User: The target is a bacterial peptidase S12 Pab87-related C-terminal domain-containing protein: MGTLLGFDYSKPPASPAPASKNSAYLGRYTNDFFGEISVVEKEGGLAIIQGPKKMTFAMKHYDRDTFTYETEGENAVGRSGITFTIGPDGKATQVLVENLNVRGEGAFKRVPDQK
The starting antibody Fv, numbered sequentially along each chain, is: VH: QVQLPESGPRLVKPSETLSLTCSVSGESISNFYAVWTWIRQHPGKGLEWIGNINALGRASYSPSLKTRLTISIDTSKNQFYLRLNSATAADTAVYYCARSQPVKDEETGLQPLIEVWGQGTTVTVSS VL: DIVMTQSPLSLPVTPGEPASISCRSSQSLLYNNGNSRLDWYLQKPGQSPQLLIYLASNRTSGVPDRFSGSGSGTYFTLKISRVEAEDVGVYYCMQYLQRPYTFGQGTKVEIK

Structure prediction before any mutation:
């Protein structure tokens, strides 16, 4: 392991396992350190929205429930991983955003949908 | 070059508040991806993590200190702060601030963790 | 709290010879992404600590390749393949799997 927090996100596996349907990942996720992030559908794919300026990044599938995104802007640090934990109902319960996980703060728990 | 000098009173009386400033130069503290940290080193002992803060002003704290501890950030002054209420002799230590972030290496494609520490400031809690 | 136990606490070395420091945690440091959340630091005499190794085995920028980290779970090793005079100081391991993040007691490496 020699890349961002031990993972090389620049090269997907040769035979990636398929992702779940997009609806499994959509929603709002929060933690005490970074606040709220969102996963939305955009142009037929997934996008992650993070930070108070609502920075929006296209997600690229990597393997199973892991995606990547390219960090952008003046604070960009390259390509990072986005890994979902899928619960018994087939929907994500947590997302790990690896470039935000430098000191263990990058896991976000899914928040309930509003009515 | 990123530099993180710590400053504040070197002597604090028991029951008073220990207050320290980390002044950041060579980099904006508004870096969303950076983690800003306070650590202390007790006399003749090892290191103790105090807490982290990010550019959003959200902090995480050591549970043993949490009830007395506030870490805050002022992005307009490029500084972050440590405030520890009700000081005791057990709070006597060298206090360090640090910054952790991944940094992309364009030649290797790796994103190593880079961590920079301040020089440390000694605080004595004594009558 | 996760207790980090280093061995030895004092390590006199001869320049040019290898050195090895171990670090044991009271519970597994393995995170669900396969990483062990363990760093190694060196504090040279009169200096602040400096990061050497992150995530058990990755050298940070500027660290010579004579330093290597290994291990997973609860047992970790820092090795120096050929000790140089500039390598003296106190080495610490640190876990950051869960709060509070905790350090080992330190291993003082010195030239004998």
């Amino acid at each position: 392991m020699g890349t961002l927090l031990g993972f090389d996100y620049s090269k997907p596996p040769a035979s990636p396992a398929p992702a779940s349907k997009n609806s499994a990942y959509l929603g709002r996720y929060t933690n005490d350190f970074f606040g709220e992030i969102s996963v939305v559908e955009k142009e037929g794919g997934l996008a992650i929205i993070q930070g108070p300026k609502k920075m929006t990044f296209a997600m690229k599938h990597y393997d199973r429930d892991t995606f990547t995104y390219e960090t952008e802007g003046e604070n960009a640090v390259g390509r990072s991983g986005i890994t979902f934990t899928i619960g018994p109902d087939g929907k994500a319960t947590q997302v790990l955003v690896e470039n935000l996980n430098v000191r263990g703060e990058g896991a976000f728990k899914r928040v309930p949908d509003q009515k | 070059q990123v530099q993180l000098p710590e400053s504040g009173p070197r002597l604090v009386k028991p029951s008073e508040t220990l207050s320290l400033t980390c002044s950041v130069s060579g980099e904006s503290i508004s870096n969303f991806y950076a983690v800003w940290t306070w650590i202390r080193q007790h006399p003749g002992k090892g290191l103790e993590w105090i807490g982290n803060i990010n550019a959003l002003g959200r902090a995480s704290y050591s549970p043993s200190l949490k009830t007395r501890l506030t870490i805050s950030i002022d992005t307009s002054k490029n500084q972050f702060y440590l405030r520890l209420n009700s000081a005791t002799a057990a709070d006597t230590a060298v206090y360090y601030c640090a910054r952790s972030q991944p940094v992309k290496d364009e030649e290797t494609g790796l994103q190593p963790l880079i961590e920079v520490w301040g020089q440390g400031t000694t605080v004595t809690v004594s009558s | 709290d996760i207790v980090m136990t280093q061995s030895p606490l004092s390590l006199p070395v001869t320049p040019g010879e290898p050195a090895s420091i171990s670090c044991r945690s009271s519970q597994s440091l393995l995170y669900n992404n396969g990483n062990s959340r363990l760093d190694w630091y060196l504090q040279k005499p009169g200096q602040s600590p400096q990061l050497l190794i992150y995530l058990a085995s990755n050298r940070t920028s500027g660290v010579p390749d004579r330093f290597s980290g290994s291990g997973s779970g609860t047992y970790f090793t820092l090795k120096i393949s050929r000790v140089e005079a500039e390598d003296v100081g106190v080495y610490y391991c640190m876990q950051y799997l869960q709060r509070p993040y905790t350090f080992g007691q330190g291993t003082k490496v010195e030239i004998k």

Advisor: All structures and binding effects here are model predictions, so experiments could show otherwise.

User: The first step changes heavy R to S at position 58, heavy S to Y at position 60 and light N to G at position 35. What happens?

Advisor: This is predicted to impair binding, so the starting design remains the reference. There, heavy R58 hydrogen-bonds to the target's D32 backbone and lies against its F33, F34 and G35. Heavy S60 bonds to target E105, and light N35 to the target's L5 backbone. The variant cannot be placed reliably, so its contacts are unknown.

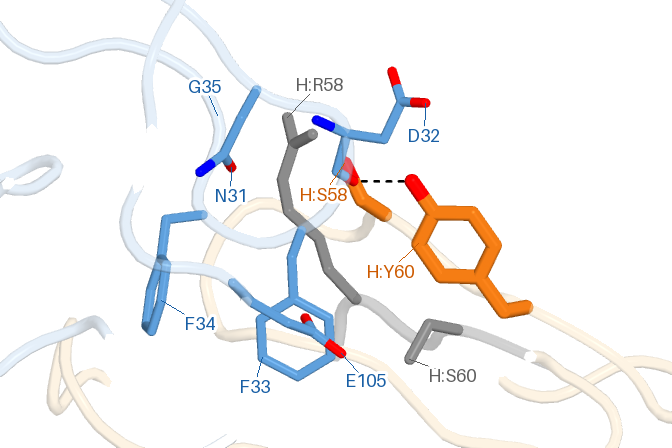
Heavy R to S at position 58 and S to Y at position 60 (old gray, new orange), near target D32, F33 and E105 (blue). Each close-up shows one of several predicted models, with close polar atoms joined by dashes; a bond that most other predictions lack is treated as absent in the text.

User: What about heavy N to H at position 31, heavy Q to K at position 111 and light Y to G at position 96?

Advisor: They are expected to reduce affinity sharply, with no dependable pose. In the reference, heavy N31 touches target N75, heavy Q111 bonds to the backbone of target V77 and R79, and light Y96 rests against target R103. Glycine would remove that aromatic wall, one possible cause.

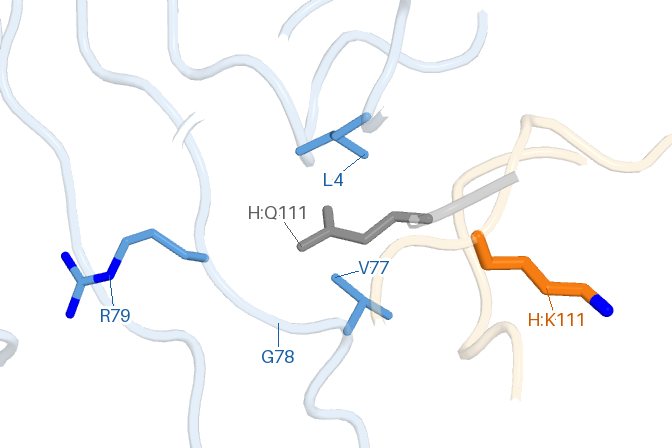
Heavy Q to K at position 111, overlaid on the reference pose near target V77 and R79.

User: And heavy F to Q at position 32, N to G at position 54 and Q to H at position 111?

Advisor: The set is predicted to impair binding severely, leaving the pose uncertain. Heavy F32 normally nestles among target F34, G51 and L100, while heavy N54 bonds to the target's F33 backbone. Polar glutamine may suit that greasy patch poorly, though heavy Q111's bonds are also at stake.

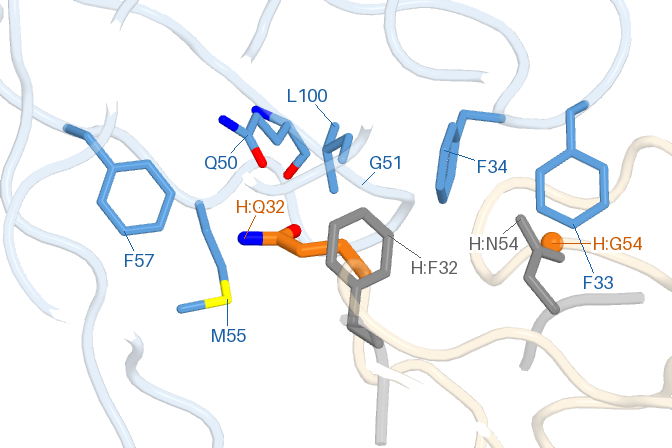
Heavy F to Q at position 32 and N to G at position 54, near target F33, F34 and L100.

User: How do heavy V to I at position 35 and S to Y at position 60 fare?

Advisor: Predicted binding is essentially unchanged, and the reference stays. Heavy I35 keeps valine's contact with target R103 and adds target F33. Heavy Y60 trades serine's bond to target E105 for contact with that same phenylalanine. Gains and losses may cancel.

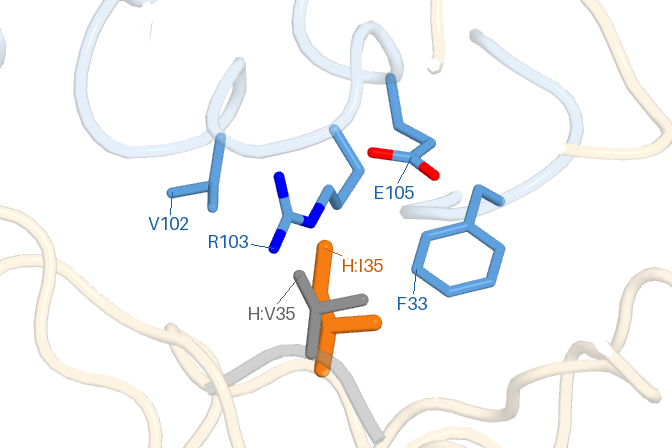
Heavy V to I at position 35, near target F33 and R103.

User: Next, heavy N to S at position 54, R to S at position 58 and P to V at position 112?

Advisor: Together they are expected to enhance affinity, making this the reference. Both serines preserve the backbone hydrogen bonds, heavy S54 to target F33 and heavy S58 to target D32. Contact with target F34 passes from heavy position 58 to 54, so small polar groups apparently suffice. Neither residue at heavy 112 steadily touches the target, though replacing proline could relax the loop.

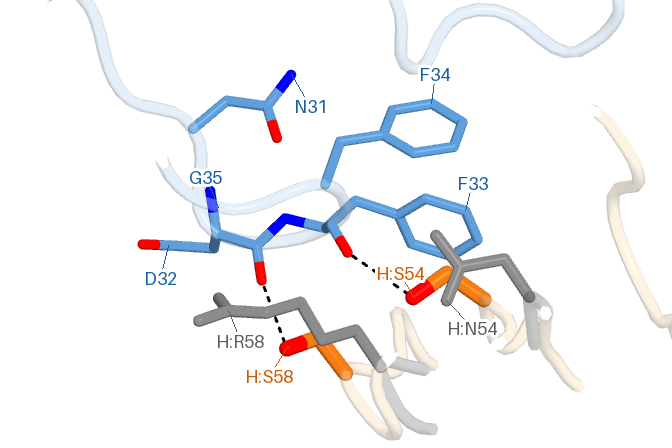
Heavy N to S at position 54 and R to S at position 58, near target D32, F33 and F34.

User: What follows from heavy N to E at position 52, A to M at position 59 and P to K at position 102?

Advisor: These are predicted to impair binding greatly, and no trustworthy complex emerges. Heavy N52 lies against target F33, and heavy P102 against target V77, N99 and V102, while heavy A59 has no stable contact. Charges may be unwelcome on these largely nonpolar surfaces.

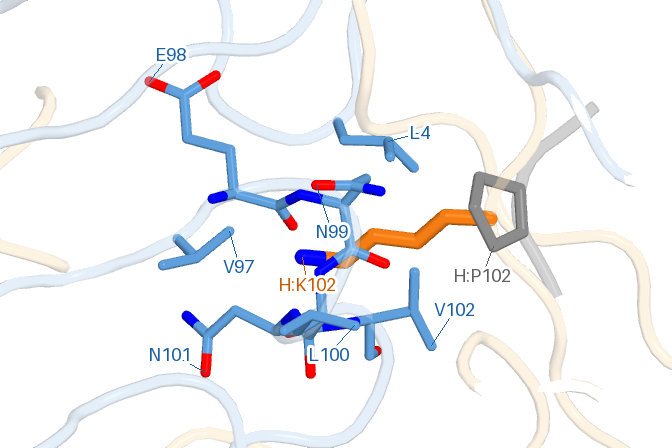
Heavy P to K at position 102, overlaid on the reference pose near target N99 and V102.

User: Consider heavy S to M at position 54, light D to Q at position 39 and light Y to L at position 101.

Advisor: Greatly reduced affinity is expected, with the pose unresolved. Light D39 forms a salt bridge with target R103, whose backbone bonds to light Y101. Glutamine lacks the charge and leucine the hydroxyl, while methionine lacks the hydroxyl that heavy S54 offers target F33. Any of these could matter.

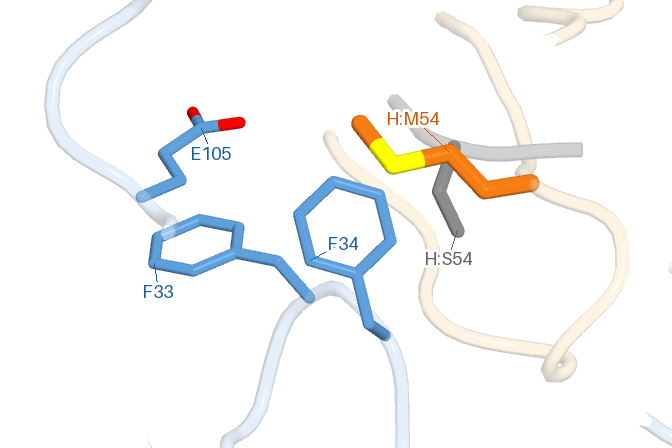
Heavy S to M at position 54, near target F33 and F34.

User: What about heavy V to I at position 35 with light Y to L at position 31?

Advisor: The pair is predicted to impair binding. Heavy I35 keeps target F33 but loses target R103, and light L31 gives up target L96, only grazing target G104. Bonds from heavy S60 to target E105 and light R37 to target N101 also disappear, suggesting a wider shift in fit.

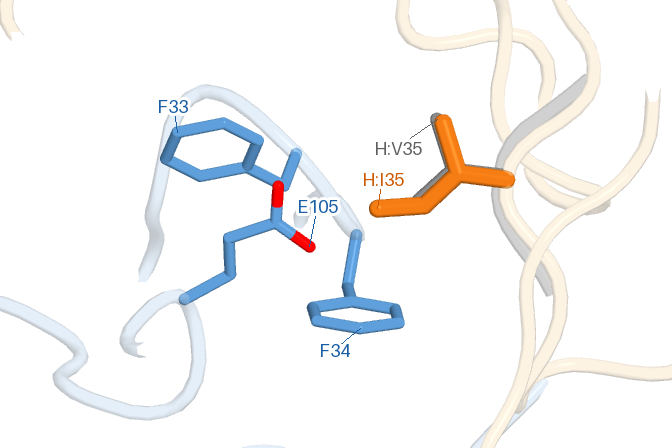
Heavy V to I at position 35, near target F33, with the reference overlaid on the new pose.

User: And heavy P to D at position 102, heavy V to N at position 103 and light N to R at position 35?

Advisor: This step is expected to reduce affinity steeply and yields no reliable placement. Heavy V103 only brushes target V77, as light N35 does target L4. Heavy P102 is more involved, and a charge beside target V77 and V102 may again be costly.

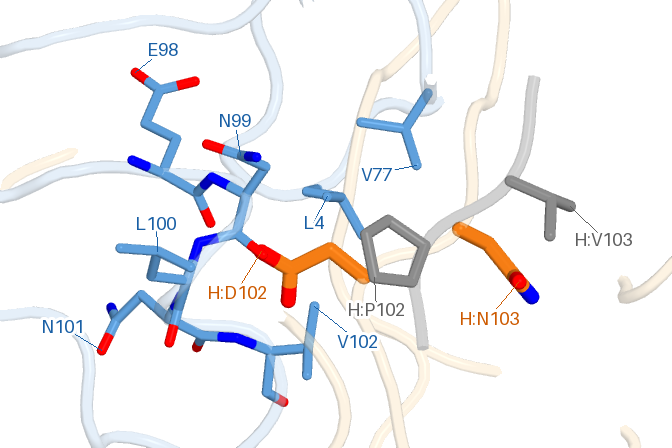
Heavy P to D at position 102 and V to N at position 103, overlaid on the reference pose near target V77 and V102.

User: How about heavy I to V at position 29, heavy L to K at position 110 and light R to P at position 37?

Advisor: Severely impaired binding is predicted, and the new contacts are uncertain. Heavy I29 has no steady target partner, heavy L110 touches target D8, and light R37 bonds to the target's N101 backbone. Proline cannot donate that bond and might distort its loop.

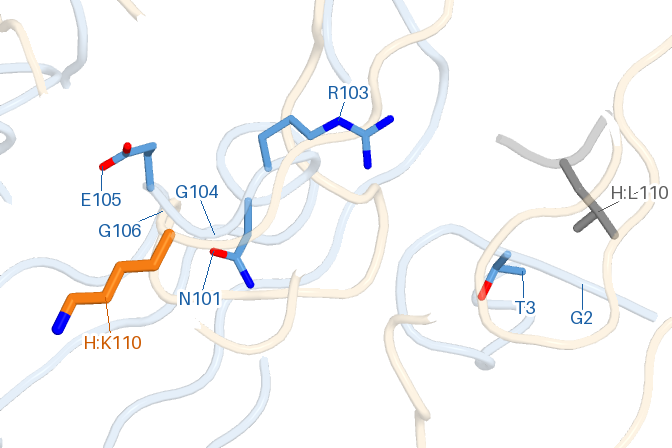
Heavy L to K at position 110, overlaid on the reference pose with target T3 and N101.

User: Suppose the mutations are heavy S to V at position 54, S to H at position 60 and L to D at position 110.

Advisor: They are expected to reduce affinity greatly. Heavy V54 still touches target F33 but loses the backbone bond. Heavy H60 exchanges target E105 for target D32 and F33. Heavy D110 leaves target D8, perhaps through charge repulsion, and merely skims target L5 and G6. New bonds elsewhere apparently cannot compensate.

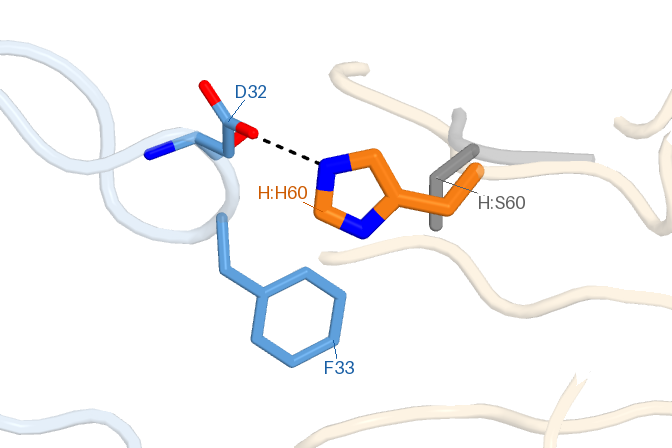
Heavy S to H at position 60, near target D32 and F33, with the reference overlaid on the new pose.

User: What of heavy L to I at position 56, L to I at position 110 and E to K at position 115?

Advisor: The combination is predicted to impair binding strongly, without a credible pose. Heavy L56 contacts target F34 and P52, and heavy L110 target D8, but those swaps are conservative. The likelier cause is putting a positive charge where heavy E115 forms a salt bridge with target R103.

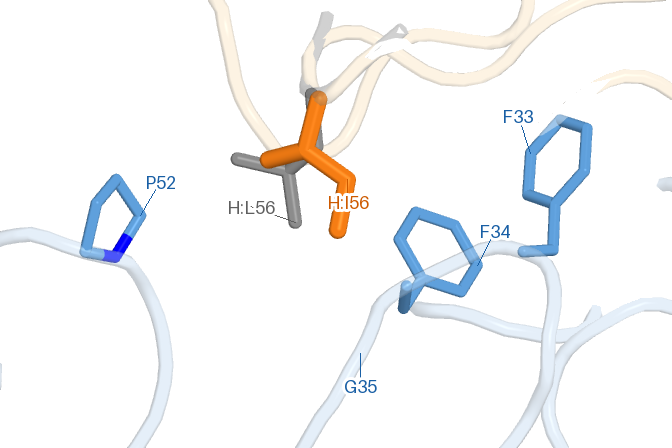
Heavy L to I at position 56, overlaid on the reference pose near target F34 and P52.

User: Then heavy N to Y at position 31, heavy L to I at position 110 and light Y to E at position 96?

Advisor: Sharply reduced affinity is expected, and the arrangement is unclear. The original residues touch target N75, D8 and R103, respectively. Glutamate could attract that arginine, but may be a poor substitute for a ring lying against it.

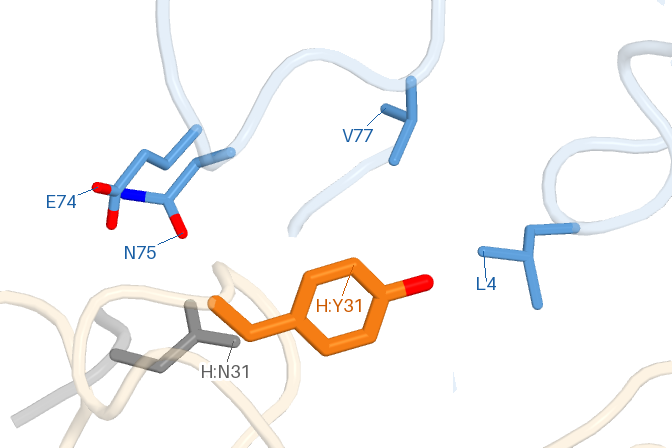
Heavy N to Y at position 31, near target E74 and N75.

User: What happens with heavy S to I at position 100, heavy I to K at position 114 and light Y to L at position 31?

Advisor: This is predicted to improve binding and becomes the reference. Heavy I100 presses against target R103 where serine made a hydrogen bond. Heavy position 114 has no steady contact before or after, and light L31 loses target L96. Elsewhere, heavy Y33 gains target M55 and T71, and heavy Q111 trades a bond to target R79 for one to target G6. Better packing may outweigh the losses, though no mutation is isolated.

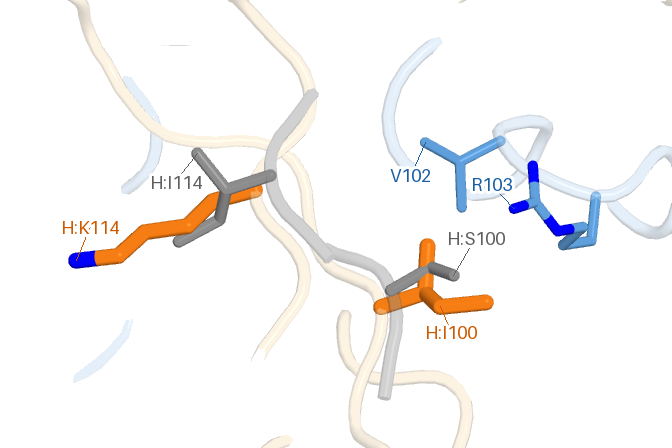
Heavy S to I at position 100 and I to K at position 114, with target V102 and R103.

User: And heavy Y to E at position 33 with light Y to K at position 96?

Advisor: These are expected to reduce affinity drastically, with no convincing pose. Heavy Y33 bonds to target Q50 and covers target M55, T71, N99 and L100, a surface glutamate probably cannot fill. Light K96 would replace the ring beside target R103 with a like charge.

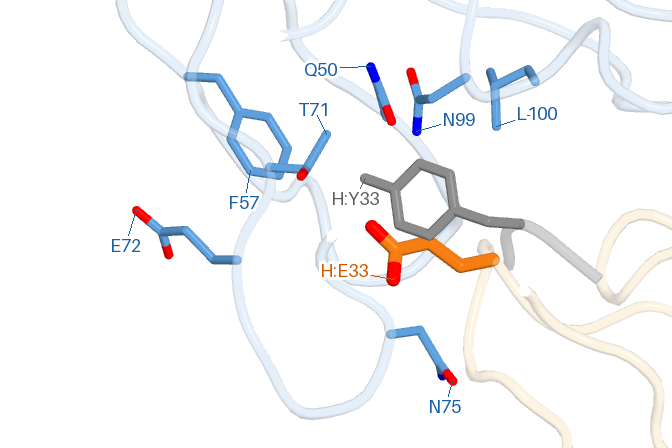
Heavy Y to E at position 33, near target Q50, T71 and L100.

User: How about heavy L to I at position 56 with light R to K at position 99?

Advisor: The pair is predicted to improve binding and is kept. Heavy I56 still touches target F34 and P52, and light K99 retains the salt bridge to target E105, so the contacts do not explain the gain.

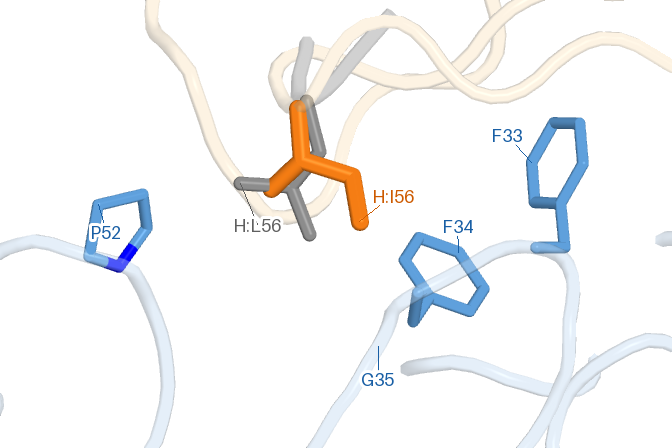
Heavy L to I at position 56, near target F34 and P52.

User: Which design is best overall, and what does this target want?

Advisor: The latest reference, which is expected to enhance affinity greatly over the start. It carries heavy S54, I56, S58, I100, V112 and K114, with light L31 and K99: VH: QVQLPESGPRLVKPSETLSLTCSVSGESISNFYAVWTWIRQHPGKGLEWIGNISAIGSASYSPSLKTRLTISIDTSKNQFYLRLNSATAADTAVYYCARIQPVKDEETGLQVLKEVWGQGTTVTVSS VL: DIVMTQSPLSLPVTPGEPASISCRSSQSLLLNNGNSRLDWYLQKPGQSPQLLIYLASNRTSGVPDRFSGSGSGTYFTLKISRVEAEDVGVYYCMQYLQKPYTFGQGTKVEIK

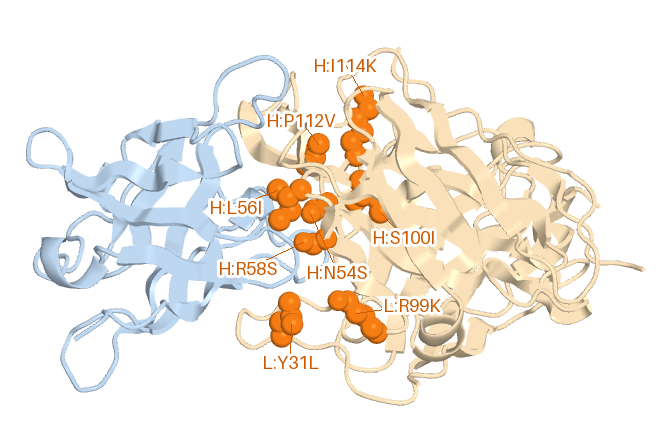
The final complex, with the target pale blue, the binder pale orange and mutated side chains as orange spheres.

Because mutations come in groups, individual preferences are inferences. The predictions favor enclosing target R103 with acids at heavy 115 and light 39, tyrosines at light 41, 96 and 101, and a nonpolar side chain at heavy 100. A positive residue at light 99 pairs with target E105.

They also favor aromatics at heavy 32 and 33 over target Q50, M55 and L100. Along target D32 to F34, small hydrogen-bonding residues suit heavy 54 and 58, with a branched hydrophobic one at heavy 56. Heavy P102 and Q111 hold the surface around target V77.

The predictions argue against charges at heavy 102, removing the aromatics at heavy 32, heavy 33 or light 96, losing the hydrogen bond at heavy 54, and neutralizing or reversing the acids around target R103.